# Nanobody mutations against a SAR202 ester cyclase

The starting design is a 120-residue nanobody (VHH) that meets an ester cyclase from the SAR202 cluster mainly through CDR2 and CDR3. All structures and binding effects here are model predictions, untested at the bench.

Target sequence, possibly a single domain: MSEENKAIARRWNRIFEGQASEADAIIAPNIVYHDAPPGIPAGPEGVKAWAAMFEPLAGMRVEDEFYIAEGDIVIGRFVGKATHSNEFTGVPATGNQISVSGVNIFRISGGKIVEHWVNYDAMGLMQQIGAIPDSG

Starting nanobody: QVQLQESGGGLVQAGGSLRLSCAASGSTFGAFDMGWYRQAPGKQRELVAHSFGRDVTFYADSVKGRFTISRDNAKNTVYLQMNSLKPEDTAVYYCNAVRMNPFGGYDEYWGQGTQVTVSS

The predicted pose of the binder on its target:
Amino acid sequence: MSEENKAIARRWNRIFEGQASEADAIIAPNIVYHDAPPGIPAGPEGVKAWAAMFEPLAGMRVEDEFYIAEGDIVIGRFVGKATHSNEFTGVPATGNQISVSGVNIFRISGGKIVEHWVNYDAMGLMQQIGAIPDSG
Amino acid sequence: QVQLQESGGGLVQAGGSLRLSCAASGSTFGAFDMGWYRQAPGKQRELVAHSFGRDVTFYADSVKGRFTISRDNAKNTVYLQMNSLKPEDTAVYYCNAVRMNPFGGYDEYWGQGTQVTVSS
């Protein structure tokens, strides 16, 4: 059960690597996205839309560092890596390599994700693309 | 600070067409995912159409096939082409813009709204 739930959580990251059809298999129609952008569609289409926002960052890979599971909750630490090869958040391409860590939290029921939370280093992302100054 | 200004609303007979425009100022337009919401009297604001990234577009079921969202980055403008209008499309239409912020959330901006009235 917990290993099955961790396997489902790993597939979430593949959607952001361009495997959008994974959403149809792992996302519940009634999913609650706690930290998603306003205006995304309900259900599996929501995470597909969310992933599309990152298309300007080329070669997206999301490395799974470790997972912890208890009951129906899975927590996964990840590192997202990409190249800033297109305009992103209004910032012209820099060619910079990007590496940003974060934590996903999932509630899984019936083999599908029913709730999702995320925190990630958005400030670090903006610094690496040159949108804001490095902390020094 | 981002400002959104809608235009193109008005009175139109059922079956007619209108094209709404939303011009953005005060920041780079290309950073936003943009869309349109509407609010009829006594009802909650509802999503009508929204674009995300380069290729993803969402339409409410009630407008699919009749409404088209499009974008002109050179003019910092998003459009809603509304064809085959029905009285139930009567509402105030609001432009919406969303972007990531460095604190892990999203900045969300709204226009003031433009009235669309469809007479039978």

Residues are numbered sequentially along each chain, without an antibody numbering scheme. In CDR2, Phe52 lies between the target's Gly39–Pro41 loop and helical Ala49, with the binder's Val56 and Phe58 alongside. In CDR3, Val98, Tyr106 and Glu108 gather around target Pro38, while the binder's Met100 and Pro102 reach target Met126. Each candidate is made from, and compared with, the working design, meaning the best one so far.

## 1. Phe103Leu/Tyr106Ile

Predicted binding is sharply reduced by this CDR3 pair. Leu103 reaches target Met126, where phenylalanine only grazed nearby residues, but Ile106 loses tyrosine's contact with target Ala36. The nanobody repositions, and its Val98 leaves target Pro38. Neither mutation can be blamed separately.

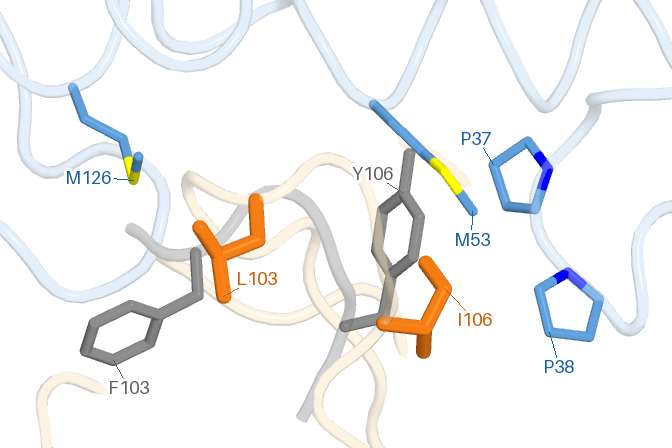
Phe103Leu/Tyr106Ile near target Pro37, Pro38, Met53 and Met126, with the old binder overlaid on the new pose (old side chains gray, new orange, target blue). Here and below, any dashes link polar atoms that lie close in one sampled model; the text counts only contacts that most of the models share.

## 2. Thr28Ile

This CDR1 mutation leaves predicted binding essentially unchanged. Neither threonine nor isoleucine keeps a hold on the target, so the added hydrophobic surface probably has nothing to bury against. The starting design stays.

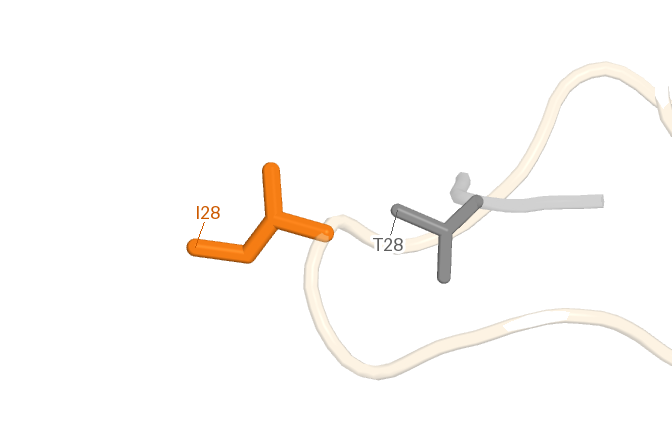
Thr28Ile, with the old binder overlaid on the new pose and no target residue close enough to draw.

## 3. Phe52Tyr

Computed binding goes up with this CDR2 mutation. The ring still rests against target Pro41 and Ala49, now touches Met53, and uses its new hydroxyl to hydrogen-bond to the Gly39 backbone. Tyrosine plausibly suits a site where a nonpolar helix face adjoins exposed loop backbone. Although the binder's Pro102 loses its backbone hydrogen bond to target Met123, Tyr52 is carried forward.

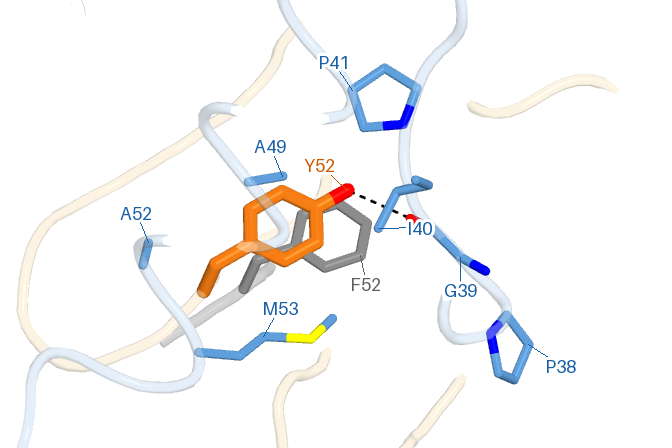
Phe52Tyr beside target Pro38–Pro41, Ala49, Ala52 and Met53.

## 4. Tyr106Trp

Tyr106Trp, in CDR3, is computed to be favorable. Tyrosine covers target Pro37 and Pro38, whereas tryptophan keeps both and extends to helical Met53 and Phe54. The larger ring appears to bridge the proline loop and the helix. The binder's Met100 also gains target Leu125, and Trp106 joins the working design.

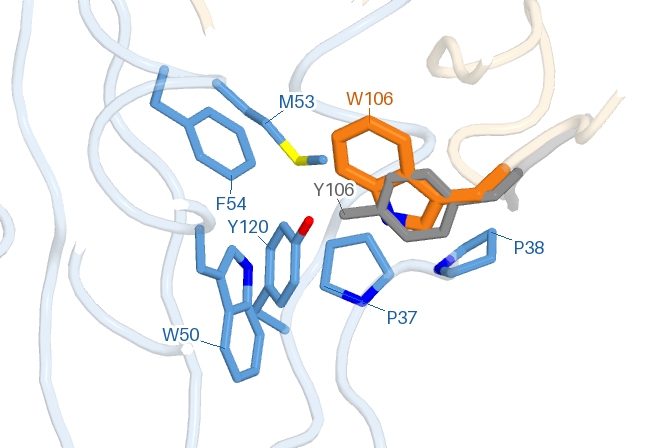
Tyr106Trp among target Pro37, Pro38, Trp50, Met53, Phe54 and Tyr120.

## 5. Phe58Ser

The predicted effect of this CDR2 mutation is negative. Phenylalanine spans target Pro41 and Glu45, while serine reaches only Pro41. The binder's framework Leu47 also loses that proline, and its Trp106 loses target Phe54. A small polar side chain probably covers this edge too thinly, so Phe58 stays.

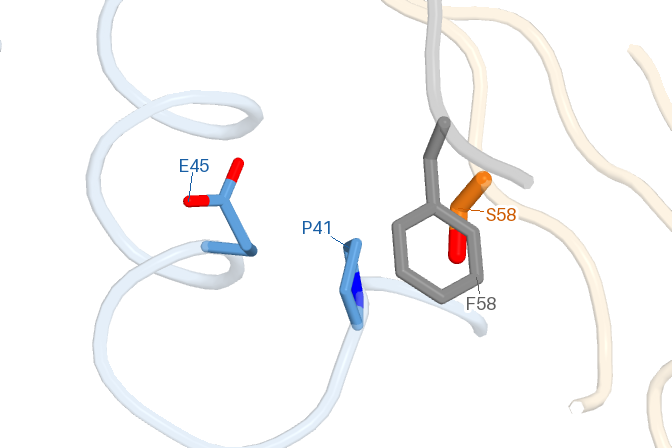
Phe58Ser next to target Pro41 and Glu45.

## 6. Gly104Leu

Computed binding goes down steeply. This CDR3 glycine skims target Ala122, Met123 and Met126, but leucine finds no lasting partner. The binder's Val98, Met100 and Trp106 lose target Pro38, Met126 and Phe54, respectively. Glycine may permit a backbone turn that positions these neighbors, and it is retained.

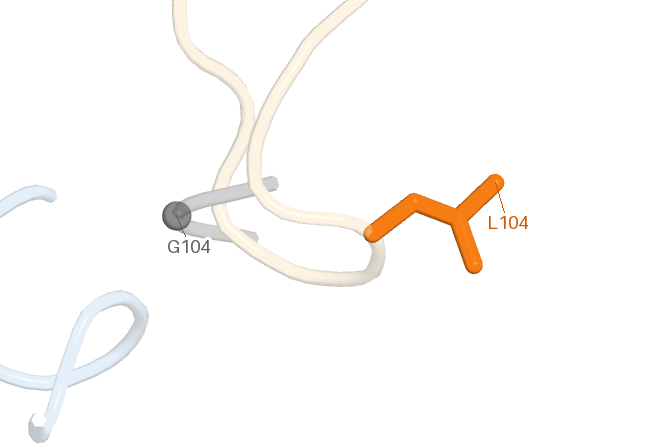
Gly104Leu, with the old binder overlaid on the new pose and no target residue near enough to show.

## 7. Arg99Asn

This CDR3 mutation is computed to be strongly unfavorable and is dropped. Arginine only brushes target Thr89, and asparagine has no persistent contact. The binder's Trp106 even gains a hydrogen bond to the target's Asp35 backbone. The contacts do not explain so large a loss.

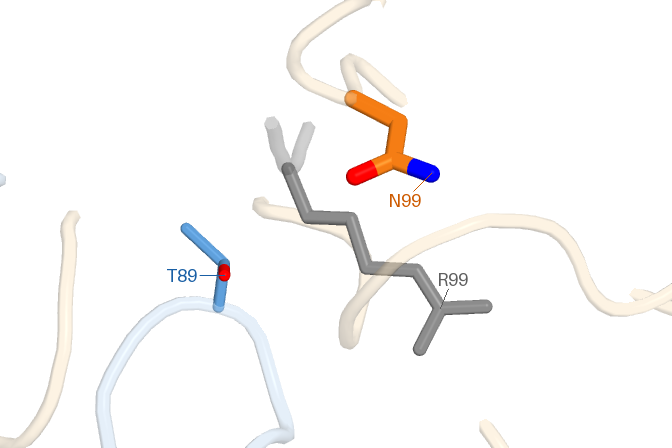
Arg99Asn near target Thr89.

## 8. Phe103Arg

Predicted binding is about the same with arginine at this CDR3 position. Phenylalanine leans on target Met123, which arginine merely grazes. Tolerance of such different chemistry suggests that this contact contributes little. The working design keeps Phe103.

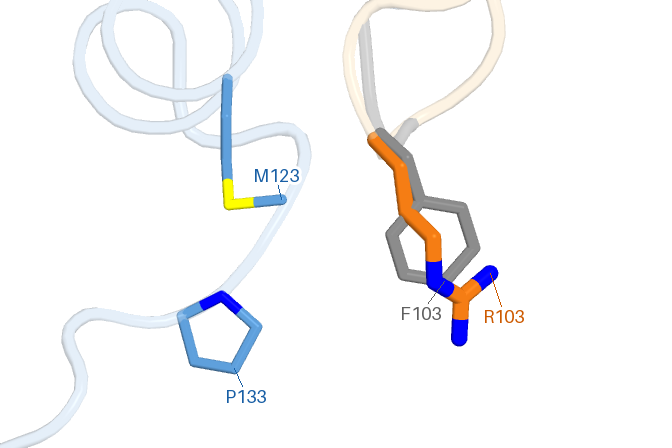
Phe103Arg near target Met123 and Pro133.

## 9. Arg54Val/Asn101Leu

Together these mutations greatly reduce predicted binding. In CDR2, Arg54's salt bridge with target Glu55 gives way to a backbone hydrogen bond from valine. In CDR3, Leu101 is as marginal against target Met126 as asparagine is. The binder's Tyr52 also loses its bond to target Gly39. The missing charge pair may matter, but it is not tested alone, and both mutations are discarded.

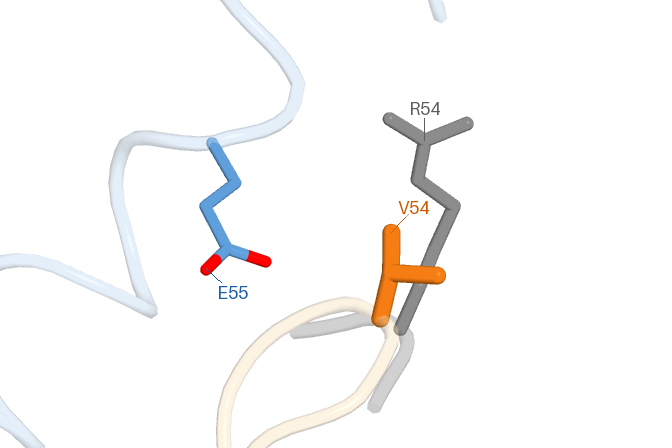
Arg54Val beside target Glu55.

## 10. Gly53Ile

Computed binding goes down with this CDR2 mutation. Glycine only skirts target Ala52, while isoleucine settles against Pro56, and the binder's Arg54 gains a hydrogen bond to target Asn86. Its Met100, however, loses target Leu125. A branched side chain may strain the loop enough to outweigh the gains. Gly53 stays.

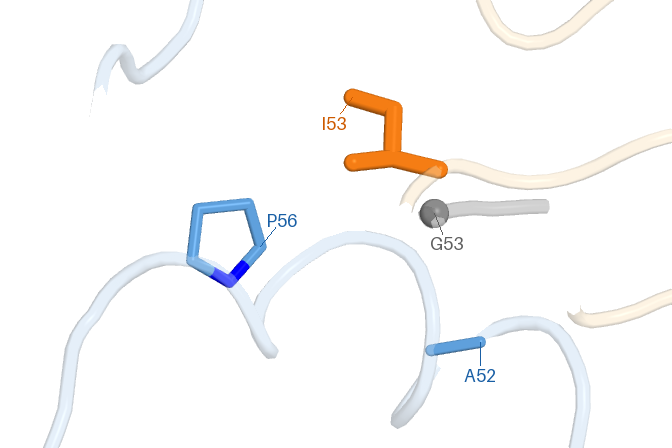
Gly53Ile near target Ala52 and Pro56.

## 11. Glu108Lys

This CDR3 charge reversal has a strongly negative predicted effect and is not kept. Both side chains lie against target Pro38, and the binder's Tyr37 gains a hydrogen bond to the target's Gly39 backbone. The contacts leave the loss unexplained, though glutamate might help organize the nanobody's own loop.

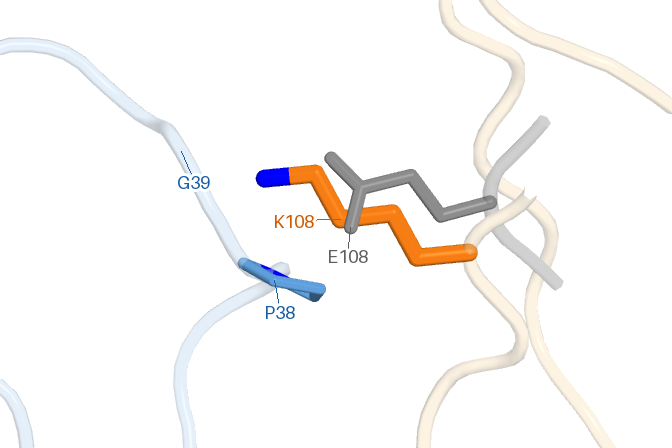
Glu108Lys beside target Pro38 and Gly39.

## 12. Phe103Tyr

The mutation is computed to be roughly neutral. Tyrosine gives up phenylalanine's contact with target Met123 and finds no stable replacement. As with arginine, this suggests that the side chain at 103 carries little of the interface. The working design is unchanged.

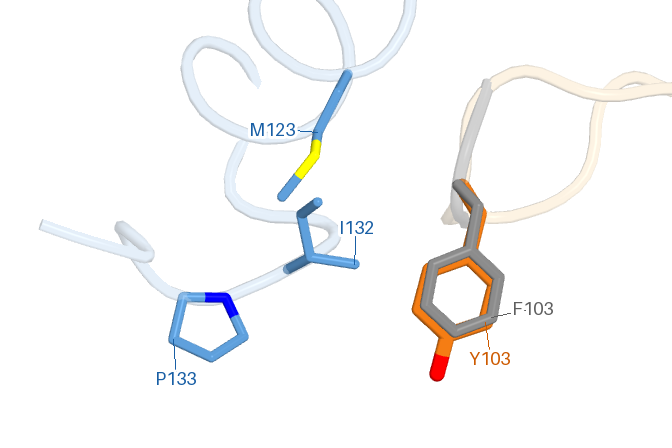
Phe103Tyr near target Met123, Ile132 and Pro133.

## 13. Tyr52Val

Predicted binding is reduced. Valine touches the target helix at Ala52 and Met53, but loses Ala49 and has no hydroxyl for the Gly39 backbone. The binder's Phe58 and Trp106 also lose target Glu45 and Phe54, respectively. Hydrophobicity alone seems insufficient without tyrosine's reach and polar tip, so Tyr52 stays.

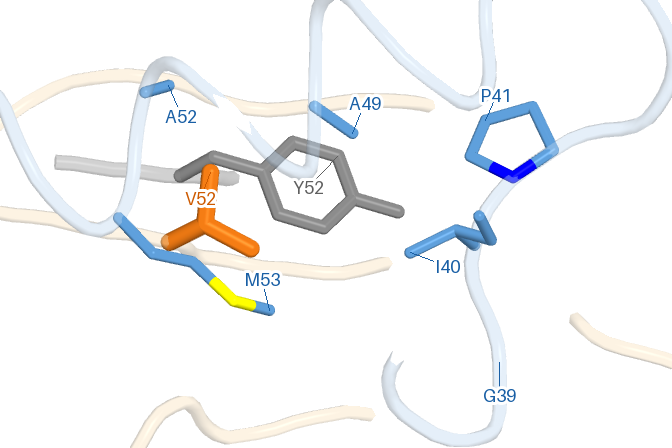
Tyr52Val beside target Gly39–Pro41, Ala49, Ala52 and Met53.

## 14. Asn101Met/Pro102Ile

This CDR3 pair is computed to be highly unfavorable. Met101 stays peripheral, like asparagine. Ile102 improves on proline's glancing contacts, touching target Met126 and Ile132 and forming a backbone hydrogen bond with Met123. Elsewhere, the binder's Tyr52 loses its bond to target Gly39 and its Val98 leaves target Pro38. The local gain may come at the expense of the proline-loop contacts, and neither mutation is kept.

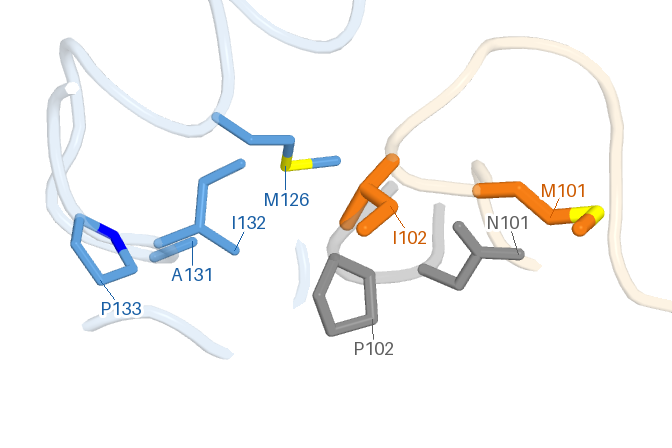
Asn101Met/Pro102Ile near target Met126, Ala131, Ile132 and Pro133.

## 15. Trp106Leu

Computed binding falls a long way. Leucine keeps target Pro37 and Pro38 but not Met53 or Phe54. The nanobody moves on the surface, and its Tyr52 loses the hydrogen bond to target Gly39. Repositioning also accompanied isoleucine in candidate 1, suggesting that a broad aromatic ring here steadies the whole arrangement. Trp106 is retained.

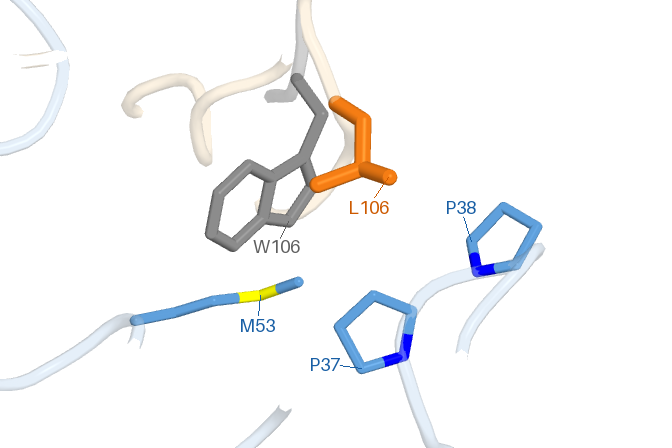
Trp106Leu near target Pro37, Pro38 and Met53, with the old binder overlaid on the new pose.

## 16. Tyr52Ala/Gly104Arg

The predicted effect is large and negative. Ala52 in CDR2 keeps only target Ala49, losing Met53 and the Gly39 hydrogen bond, while Arg104 in CDR3 has no lasting contact. The binding orientation changes, and the binder's Trp106 leaves target Phe54. Earlier single mutations away from Tyr52 and Gly104 were each unfavorable, so both may contribute. The pair is set aside.

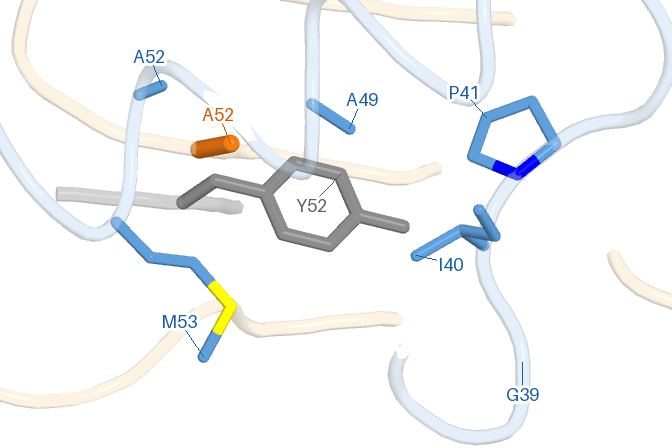
Tyr52Ala beside target Gly39–Pro41, Ala49, Ala52 and Met53.

## 17. Pro102Arg/Gly105Glu

Predicted binding is improved by this CDR3 pair. Arg102 lies against target Ile132, replacing proline's faint contacts, while Glu105, like glycine, stays clear of the target. CDR1 also engages: Phe29 meets target Gly90 and Pro92, and the binder's Ala31 forms a backbone hydrogen bond with target Glu87. A reshaped CDR3 may let CDR1 settle closer. Neither mutation can be credited alone, and both enter the working design.

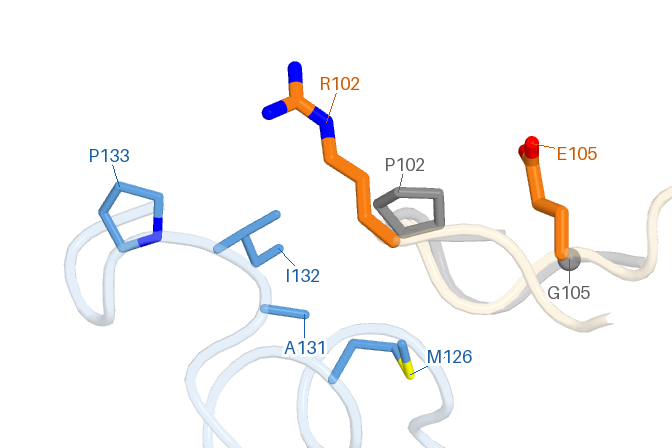
Pro102Arg/Gly105Glu near target Met126, Ala131, Ile132 and Pro133.

## 18. Asp33Asn/Gly104Tyr

Computed binding drops markedly, and the pair is discarded. Asn33 in CDR1 touches target Met53 just as aspartate does, and Tyr104 reaches target Met126, which glycine only skims. However, the binder's Phe29 loses target Pro92 and its Ala31 loses the bond to target Glu87. This fits a need for glycine at 104, although Asn33 may share responsibility.

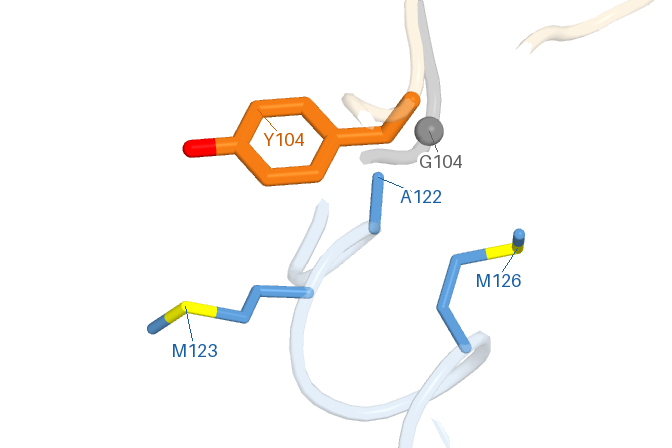
Gly104Tyr near target Ala122, Met123 and Met126.

## The final design

Candidate 17 is the best overall, carrying Phe52Tyr/Pro102Arg/Gly105Glu/Tyr106Trp. Its predicted binding is greatly improved over the start, and its interface is modelled with confidence.

Final sequence: QVQLQESGGGLVQAGGSLRLSCAASGSTFGAFDMGWYRQAPGKQRELVAHSYGRDVTFYADSVKGRFTISRDNAKNTVYLQMNSLKPEDTAVYYCNAVRMNRFGEWDEYWGQGTQVTVSS

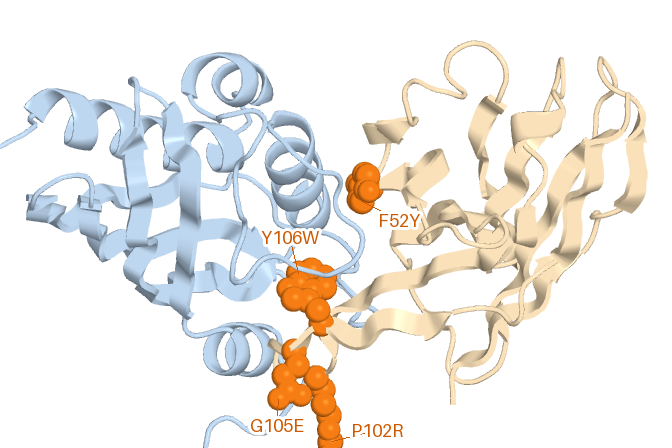
The final complex, with the target pale blue, the binder pale orange and side chains that differ from the start as orange spheres.

## What this target wants from a binder

The predictions favor aromatic side chains that link the target's Pro37–Pro41 loop to the helix bearing Ala49, Met53 and Phe54. Binder position 106 does best with tryptophan, which spans both. Position 52 does best with tyrosine, which contacts the helix and hydrogen-bonds to the target's Gly39 backbone. Phenylalanine at binder position 58 covers target Pro41 and Glu45. Smaller, nonaromatic replacements are disfavored at all three.

Around this core, the favored design sets Val98 against target Pro38, Met100 against target Phe54 and Met126, and Arg54 in a salt bridge with target Glu55. The binder's Arg102 and Glu105 are supported only as a pair, accompanied by CDR1 contacts with the target's Glu87–Pro92 loop.

The predictions argue against bulk at the binder's Gly53 and especially Gly104, and for keeping Arg99 and Glu108 despite their modest contacts. The single mutations tried at binder positions 28 and 103 make little difference. New contacts are no guarantee of better predicted binding, particularly when they come with a looser hold on the target's proline loop and neighboring helix.